A binder for this site on the CRISPR-associated endoribonuclease Cas2, from Alphaproteobacteria, has to deal with two kinds of chemistry at once. Nonpolar side chains on the target's helices and loops lie close to acidic and amide groups, and covering the former risks taking water away from the latter without offering them a partner. Nothing here rests on a binding experiment: the structures and the outcomes are all computed predictions.

The target sequence is: MNRFVVCYDIASDRRRLQIAQILDAYGDRIQESVFELPVASGLMQECLDSIMDVLDLSEDNLIVYPLCAACNEKTRYFGTSSTEPRIGEESVFVI

The starting design, a helical minibinder of 82 residues, is: GSEDEEEAEMSLRILIRLLNALQRLFDRGELDEEEAERLMKAAIKTMKKIEKLVDDPEFKEKVKSLISSFMEIFAEFKRRNA

Predicted complex (target, then binder):
């Protein structure tokens, strides 16, 4: 299963909310400015196209990390979680 | 509020993009069951967000029409892969 982690630092409050709205449609927020998207590359590209309509390349930054299945299985979560990024696939949420 | 209307309009644009992605992948024969289910899940999530944000009948009708189109493509996909 393909999975992407998206991290962002957006200068404008309005653009930041719009970026979060786009990402929230494709996946789950796992930190304040971090989303996890359980999508294939094609759908990831559709998400990025939407983001590019909003992103200001002179002020904002956004990073996409592809996460292979083997590495994803090794992911560990600690602390209080406000999301369920892999419902039915994740056994550790709250510590 | 006007912020809710802006969020709803952005969500509508997202829903339209999801429909186009589903249609494109289906037409090309590139859609598999896992990806179809993820697209449907994203569409339903987006629809629910819009329903919480606005009570405008015209806006709701646009969303309903888009979801109907989504369901038709999804149903045809499931029929071919049953």
């Amino acid at each position: 299963m393909n999975r992407f982690v998206v991290c962002y630092d957006i200068a404008s409050d309005r653009r930041r909310l719009q970026i979060a709205q786009i990402l929230d449609a494709y996946g789950d927020r796992i930190q304040e400015s971090v989303f996890e998207l359980p999508v294939a590359s094609g759908l990831m590209q559709e998400c990025l196209d939407s983001i590019m309509d909003v992103l200001d390349l002179s002020e904002d930054n956004l990073i996409v990390y592809p996460l292979c299945a083997a590495c994803n299985e090794k992911t560990r979560y600690f602390g209080t979680s406000s999301t369920e990024p892999r419902i039915g696939e994740e056994s550790v949420f709250v510590i | 509020g006007s912020e809710d209307e802006e969020e709803a309009e952005m969500s509508l644009r997202i829903l339209i993009r999801l429909l186009n992605a589903l249609q494109r992948l289906f037409d090309r024969g590139e859609l598999d069951e896992e990806e179809a289910e993820r697209l449907m899940k994203a569409a339903i999530k987006t629809m629910k967000k819009i329903e919480k944000l606005v009570d405008d009948p015209e806006f709701k009708e646009k969303v309903k029409s888009l979801i109907s189109s989504f369901m038709e493509i999804f149903a045809e996909f499931k029929r071919r892969n049953a």

The binder's first helix lies along the target's helices, from Arg14 and Gln21 across to Glu46 and Asp53. Its second helix meets the target around Asp24, Pro38 and Leu43. Every mutation is in the binder, and each mutant is built on and compared with the reference, meaning the best design so far.

The first mutant has methionine in place of Leu18, a first-helix residue that rests against the target's Tyr26. It ranks about the same as the reference, so leucine stays. Met18 keeps that contact and also reaches the target's Ala25. The two side chains are nonpolar and similar in volume, which probably makes either an adequate cover for this patch.

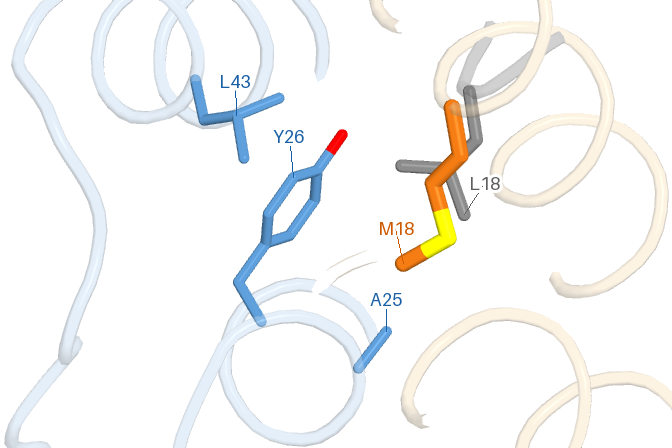
Methionine in place of Leu18 near the target's Ala25, Tyr26 and Leu43, with the old side chain in gray, the new one in orange and target residues in blue. The close-ups each come from a single predicted structure, whose polar contacts are dashed; the discussion ignores those that don't recur across predictions.

Next come isoleucine in place of Ala21, aspartate in place of Arg24 and serine in place of Leu39. In the first helix, Ala21 sits against the target's Glu46 and Arg24 forms a salt bridge with it, while Leu39 in the second helix touches the target's Leu43. This mutant ranks far worse and is dropped. No reliable placement on the target emerges, so its contacts cannot be read. Putting a negative charge opposite the target's Glu46 is one plausible cause, but crowding by isoleucine or the loss of leucine's nonpolar surface could matter as much.

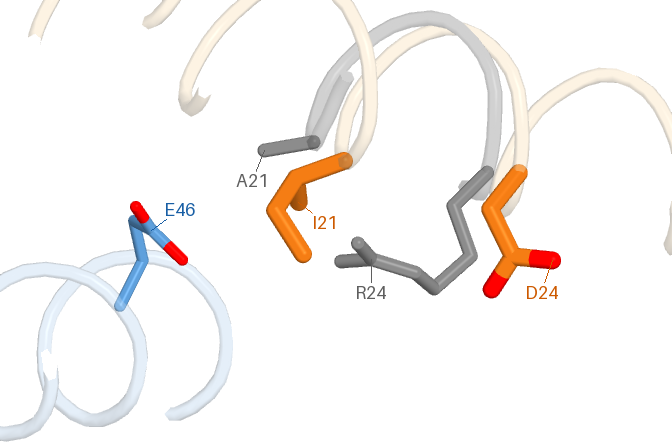
Isoleucine in place of Ala21 and aspartate in place of Arg24, shown with the target's Glu46.

With lysine in place of Arg24 as the only mutation, the same partner of the target's Glu46 changes again. The ranking is essentially unchanged, and arginine remains. Lys24 makes the salt bridge too, suggesting that a positive charge on a long, flexible side chain matters more here than the particular shape of arginine's tip.

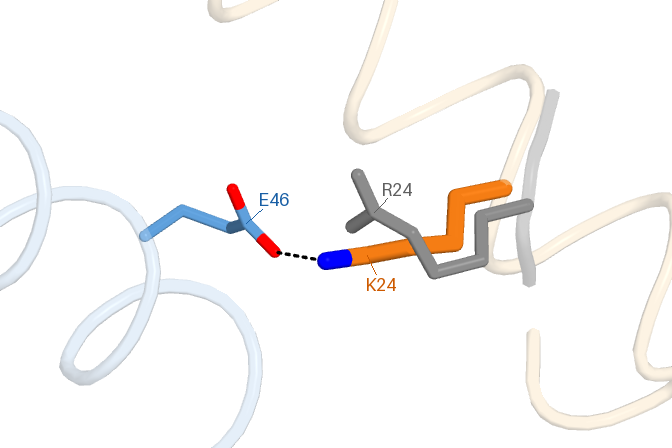
Lysine in place of Arg24, shown with the target's Glu46.

Another mutant puts isoleucine in place of both Arg17 and Leu39. Arg17, in the first helix, lies against the target's Ser50, hydrogen bonds to it and pairs with the target's Asp53; Leu39 contacts the target's Leu43. The result ranks worse, with no dependable model of the complex, and the reference stands. Isoleucine can supply neither of arginine's polar interactions, which is a likely cost, although its different branching at position 39 may also contribute.

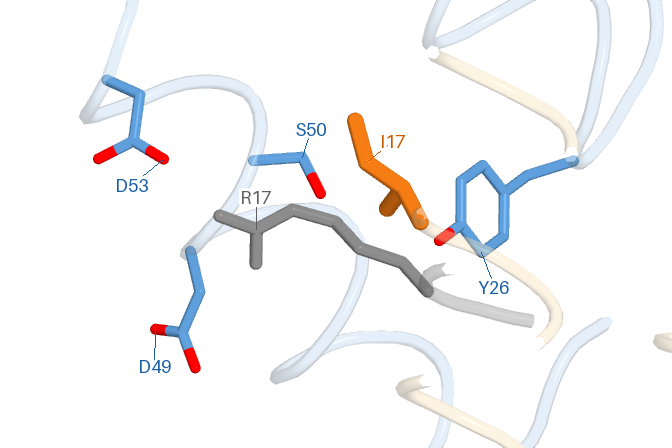
Isoleucine in place of Arg17, shown with the target's Tyr26, Asp49, Ser50 and Asp53.

Now take lysine in place of Glu6, glutamate in place of Ala42 and tyrosine in place of Lys49. Glu6, early in the first helix, forms a salt bridge with the target's Arg14. In the second helix, Ala42 only grazes the target's Ala25, and Lys49 pairs with the target's Asp24. The combination ranks far worse and is set aside. Its position on the target is uncertain, but all three mutations look electrostatically unfavorable: one brings a positive charge toward the target's Arg14, one adds an acid near its Asp24, and one removes a partner of that aspartate. Their shares cannot be separated.

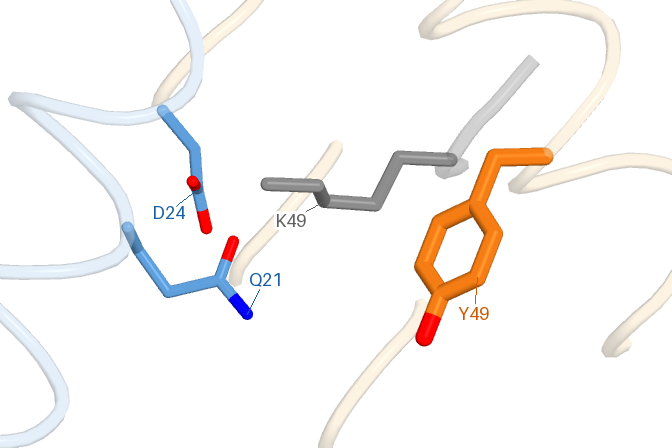
Tyrosine in place of Lys49, shown with the target's Gln21 and Asp24.

The next mutant carries phenylalanine in place of Glu7, a first-helix residue that leans on the target's Gln21 and shares a backbone hydrogen bond with it. It ranks far better and becomes the reference. Phe7 keeps the same interactions, and the visible differences lie elsewhere. The binder's Leu22 and Leu25 now meet the target's Leu43, and the binder's Glu35 meets the target's Val39, while the binder's Lys45 lets go of the target's Asp24. An uncharged side chain may lie more comfortably against glutamine and help the binder settle onto the nonpolar patch, but the local contacts do not explain so large a gain.

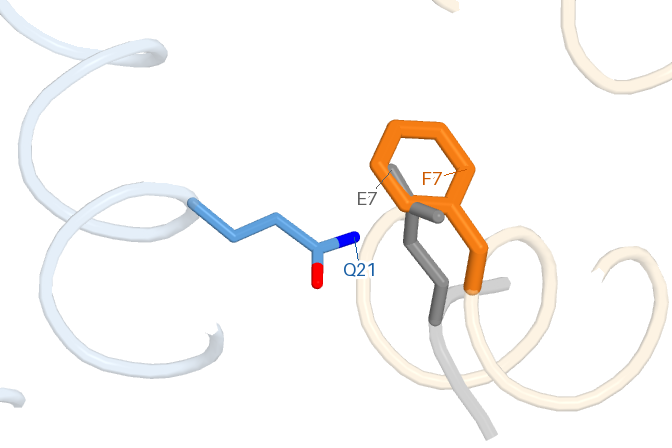
Phenylalanine in place of Glu7, shown with the target's Gln21.

Onto this reference go glutamate in place of Asn20 and phenylalanine in place of Arg38. Asn20, in the first helix, has no lasting contact with the target. Arg38, in the second, lies against the target's Pro38 and hydrogen bonds to its backbone. The pair ranks worse and is not kept. Glu20 also stays clear of the target, while Phe38 gives up the hydrogen bond and touches the target's Tyr26, Pro38, Val39 and Leu43. The binder's Lys45 and Lys49 pair with the target's Asp24 again, but the binder's Leu22 leaves the target's Leu43, and the binder's Glu35 leaves the target's Val39 and Ala40. The ring may be displacing its neighbors in this arrangement, or the added negative charge may be unwelcome near an acidic surface.

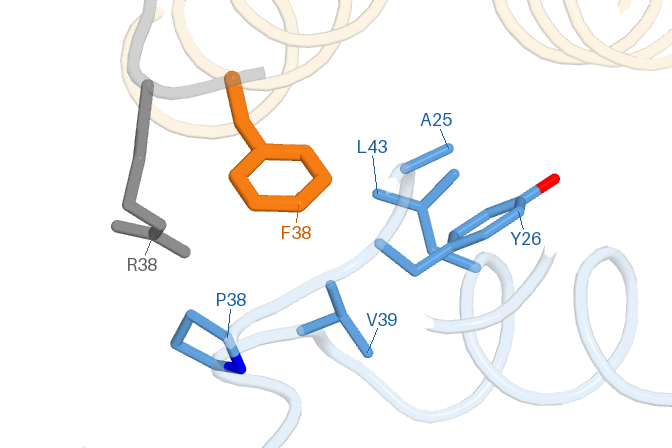
Phenylalanine in place of Arg38, shown with the target's Ala25, Tyr26, Pro38, Val39 and Leu43.

Histidine in place of Phe7 is then combined with threonine in place of Asp32. Phe7 rests on the target's Gln21, and Asp32, in the loop between the first two helices, just brushes the target's Met1. Here the mutant ranks far worse, leaving the reference as it is. His7 retains the backbone hydrogen bond but no longer packs against the target's Gln21, and Thr32 finds no steady partner. The binder shifts, losing the contacts that arrived with Phe7 and restoring those between its Lys45 and the target's Asp24. Poorer packing at position 7 could be responsible, as could a change in the loop's shape.

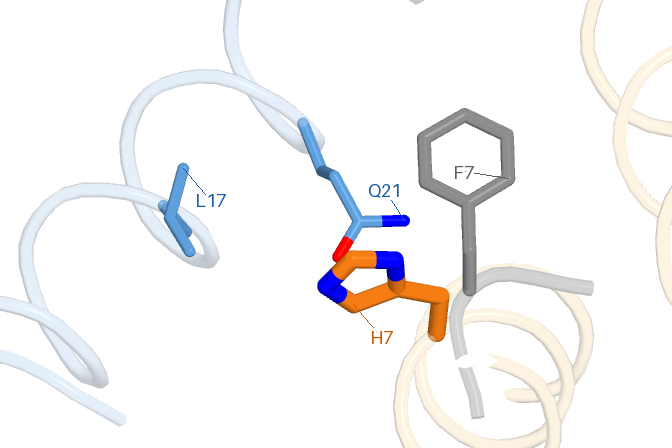
Histidine in place of Phe7, shown with the target's Leu17 and Gln21.

Phenylalanine in place of Arg38 appears again, this time with asparagine in place of Ala42. Arg38 has its contact and hydrogen bond with the target's Pro38, and Ala42, one helical turn along, has no steady contact in this reference. This mutant ranks better, and both mutations are carried forward. Phe38 now lies on the target's Gly27, Asp28 and Pro38, and Asn42 hydrogen bonds to the backbone of the target's Asp24 and Ala25. The binder's Glu34 also gains a contact with the target's Met1. An amide is well suited to exposed backbone groups and may help the ring sit differently. Since Phe38 occurs in both a worse and a better mutant, its value seems to depend on the accompanying mutation.

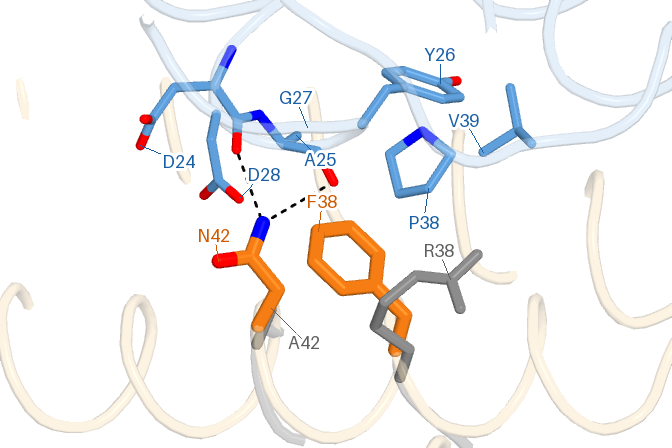
Phenylalanine in place of Arg38 and asparagine in place of Ala42, shown with the target's Asp24 through Asp28, Pro38 and Val39.

At the end of the first helix and in the following loop, a mutant has leucine in place of Arg24, valine in place of Leu25 and lysine in place of Leu31. Arg24 pairs with the target's Glu46, Leu25 presses on the target's Leu43, and Leu31 lightly touches that same leucine. It ranks far worse and is discarded. No trustworthy complex is predicted. The likely trouble is some mix of a lost salt bridge, a shorter nonpolar side chain and a new charge beside the hydrophobic patch.

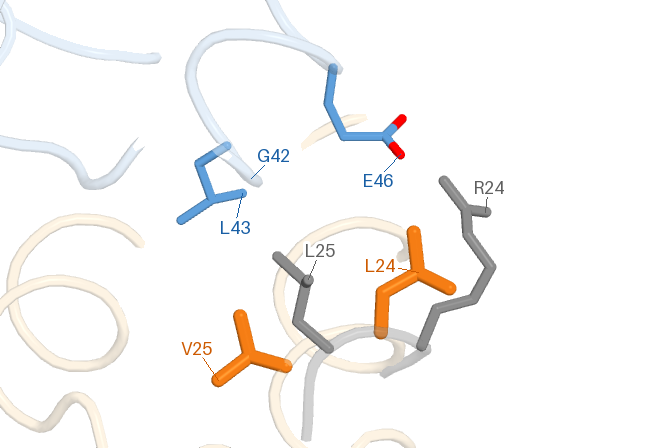
Valine in place of Leu25 and leucine in place of Arg24, with the mutant laid onto the earlier design's pose beside the target's Gly42, Leu43 and Glu46.

Consider next histidine in place of Leu39 and threonine in place of Asn42. Leu39 by now sits among the target's Tyr26, Val39 and Leu43, and Asn42 bonds to the target's backbone at Asp24 and Ala25. Against the reference, this ranks far worse, so neither mutation stays. His39 still meets the target's Tyr26 and Leu43 but loses its Val39, and Thr42 hardly reaches the backbone that asparagine held. A polar ring probably suits this nonpolar setting poorly, and threonine appears too short to make the same hydrogen bonds.

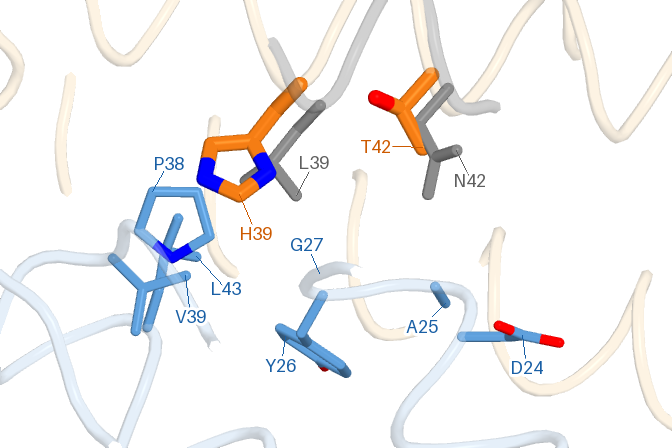
Histidine in place of Leu39 and threonine in place of Asn42, shown with the target's Asp24 through Gly27, Pro38, Val39 and Leu43.

Two acidic residues change with aspartate in place of Glu6 and valine in place of Glu35. Glu6 pairs with the target's Arg14. Glu35, in the second helix, lies along the target's Val39 and Leu43 and hydrogen bonds to the backbone of its Ala40. The mutant ranks worse and is passed over. Asp6 loses the salt bridge, presumably for lack of reach, and Val35 makes only glancing contacts and no hydrogen bond. The binder's Glu34 also leaves the target's Met1, and the binder's Leu39 leaves the target's Leu43. Glutamate may suit position 35 because it offers both a nonpolar stem and a polar tip.

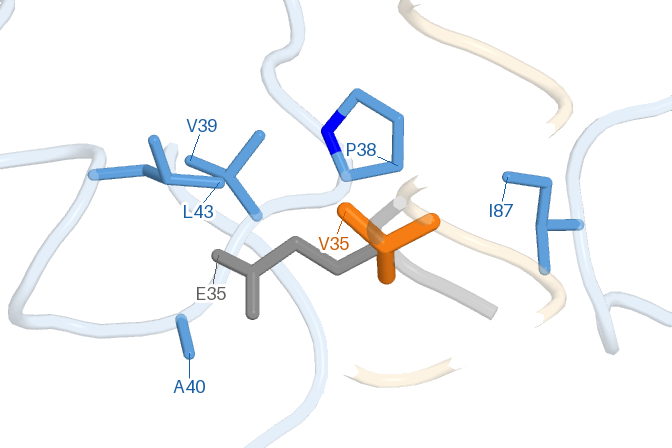
Valine in place of Glu35, shown with the target's Pro38, Val39, Ala40, Leu43 and Ile87.

A further mutant has arginine in place of Phe7, valine in place of Ile14 and aspartate in place of Glu34. Phe7 touches the target's Gln21, Ile14 in the first helix touches the target's Gln21 and Ile22, and Glu34 in the second touches the target's Met1. Together they rank worse, and the reference holds. Arg7 keeps just the backbone hydrogen bond, Val14 reaches only the target's Ile22, and Asp34 preserves the old contact. Thinner packing around the target's Gln21 is a reasonable explanation, though no one mutation can be blamed.

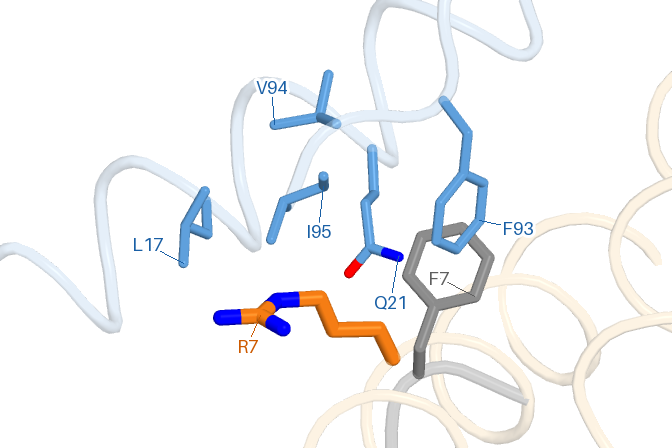
Arginine in place of Phe7, shown with the target's Leu17, Gln21, Phe93, Val94 and Ile95.

Aspartate in place of Glu6 returns, now with aspartate in place of Glu35. These shorten the partner of the target's Arg14 and the side chain that meets the target's Val39, Ala40 and Leu43. This version ranks far worse and is rejected. Asp6 again loses its salt bridge, yet Asp35 keeps the same contacts as glutamate, so contacts alone do not explain why the drop is larger than with valine. Perhaps the shorter side chain holds its charge too near the nonpolar patch, or destabilizes the helix.

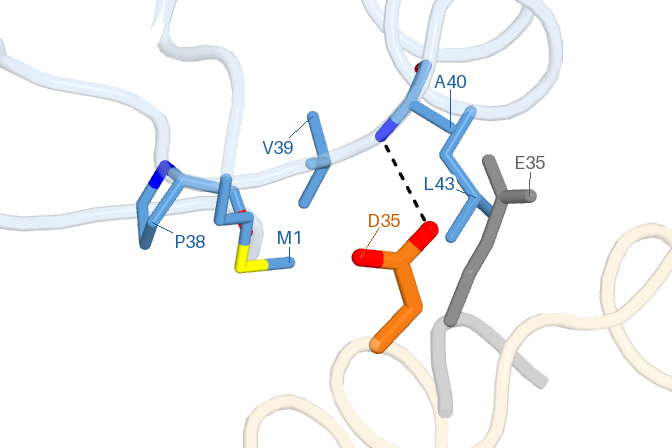
Aspartate in place of Glu35, shown with the target's Met1, Pro38, Val39, Ala40 and Leu43.

Then come glutamine in place of Phe7, phenylalanine in place of Met10 and tyrosine in place of Phe70. Phe7 lies on the target's Gln21, and Met10, a turn along, covers the target's Gln18, Gln21 and Ile22. Phe70, in the third helix, has no steady contact with the target. The mutant ranks better and takes over as the reference. Gln7 keeps the backbone hydrogen bond and packs against the target's Leu17, while Phe10 holds methionine's contacts and extends to the target's Val54. Tyr70 stays off the interface. The binder's Leu18 gains the target's Ala25, and the binder's Ile14 loses the target's Gln21. A ring at position 10 may fill the space between the target's helices more fully, but the gain belongs to the mutations as a group.

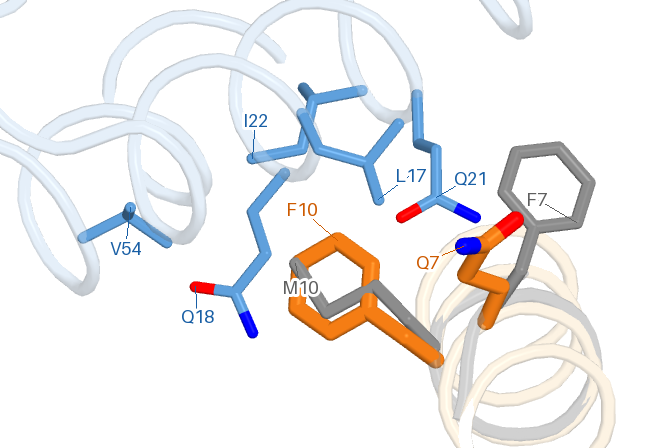
Phenylalanine in place of Met10 and glutamine in place of Phe7, with the old binder laid onto the new pose beside the target's Leu17, Gln18, Gln21, Ile22 and Val54.

Arginine in place of Lys60 alters a third-helix position that has no lasting contact with the target. The mutant ranks level with the reference, and lysine is retained. Arg60 makes no steady contact either, as might be expected when one positive side chain replaces another away from the interface.

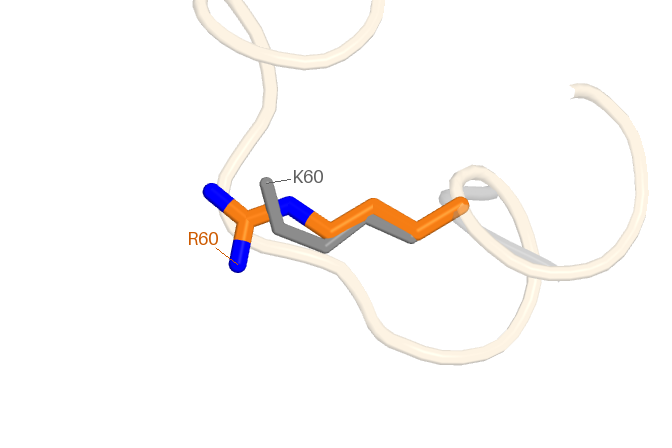
Arginine in place of Lys60, with no target residue close enough to be drawn.

The best design overall therefore carries Gln7, Phe10, Phe38, Asn42 and Tyr70. It ranks far better than the starting design, and its interface is predicted with confidence.

Its sequence is: GSEDEEQAEFSLRILIRLLNALQRLFDRGELDEEEAEFLMKNAIKTMKKIEKLVDDPEFKEKVKSLISSYMEIFAEFKRRNA

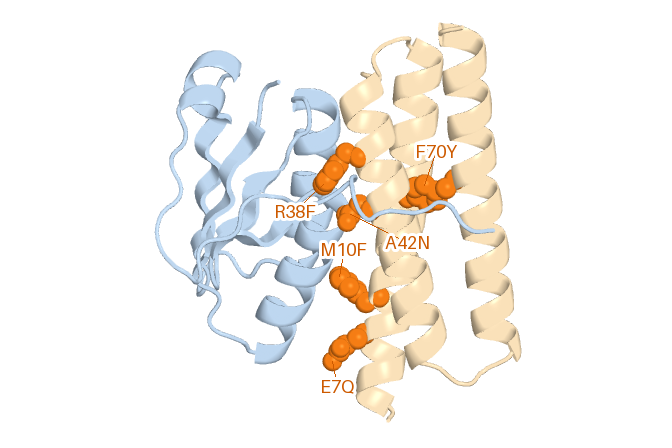
The whole final complex, with the target in pale blue, the binder in pale orange and the side chains that differ from the start as orange spheres.

What the predictions favor on this target is a nonpolar center with well-matched polar groups around it. On the binder, Phe10 and Ile14 cover the target's Ile22, leucine or methionine at position 18 covers its Ala25 and Tyr26, and leucines at 22, 25 and 39 gather around its Leu43. Binder position 7 does best with an uncharged side chain that packs near the target's Leu17 or Gln21. Phe38 is favored in the company of Asn42, whose amide reaches the target's backbone.

Around that center, the models favor long charged side chains on the binder: Glu6 for the target's Arg14, Arg17 for its Ser50 and Asp53, arginine or lysine at 24 for its Glu46, and Glu35 for the backbone of its Ala40. The things to avoid are shortening those glutamates, removing or reversing the paired charges, and putting polar or smaller side chains against the target's Leu43. Those cautions come from mutants with several mutations at once, so they are less certain for any single position.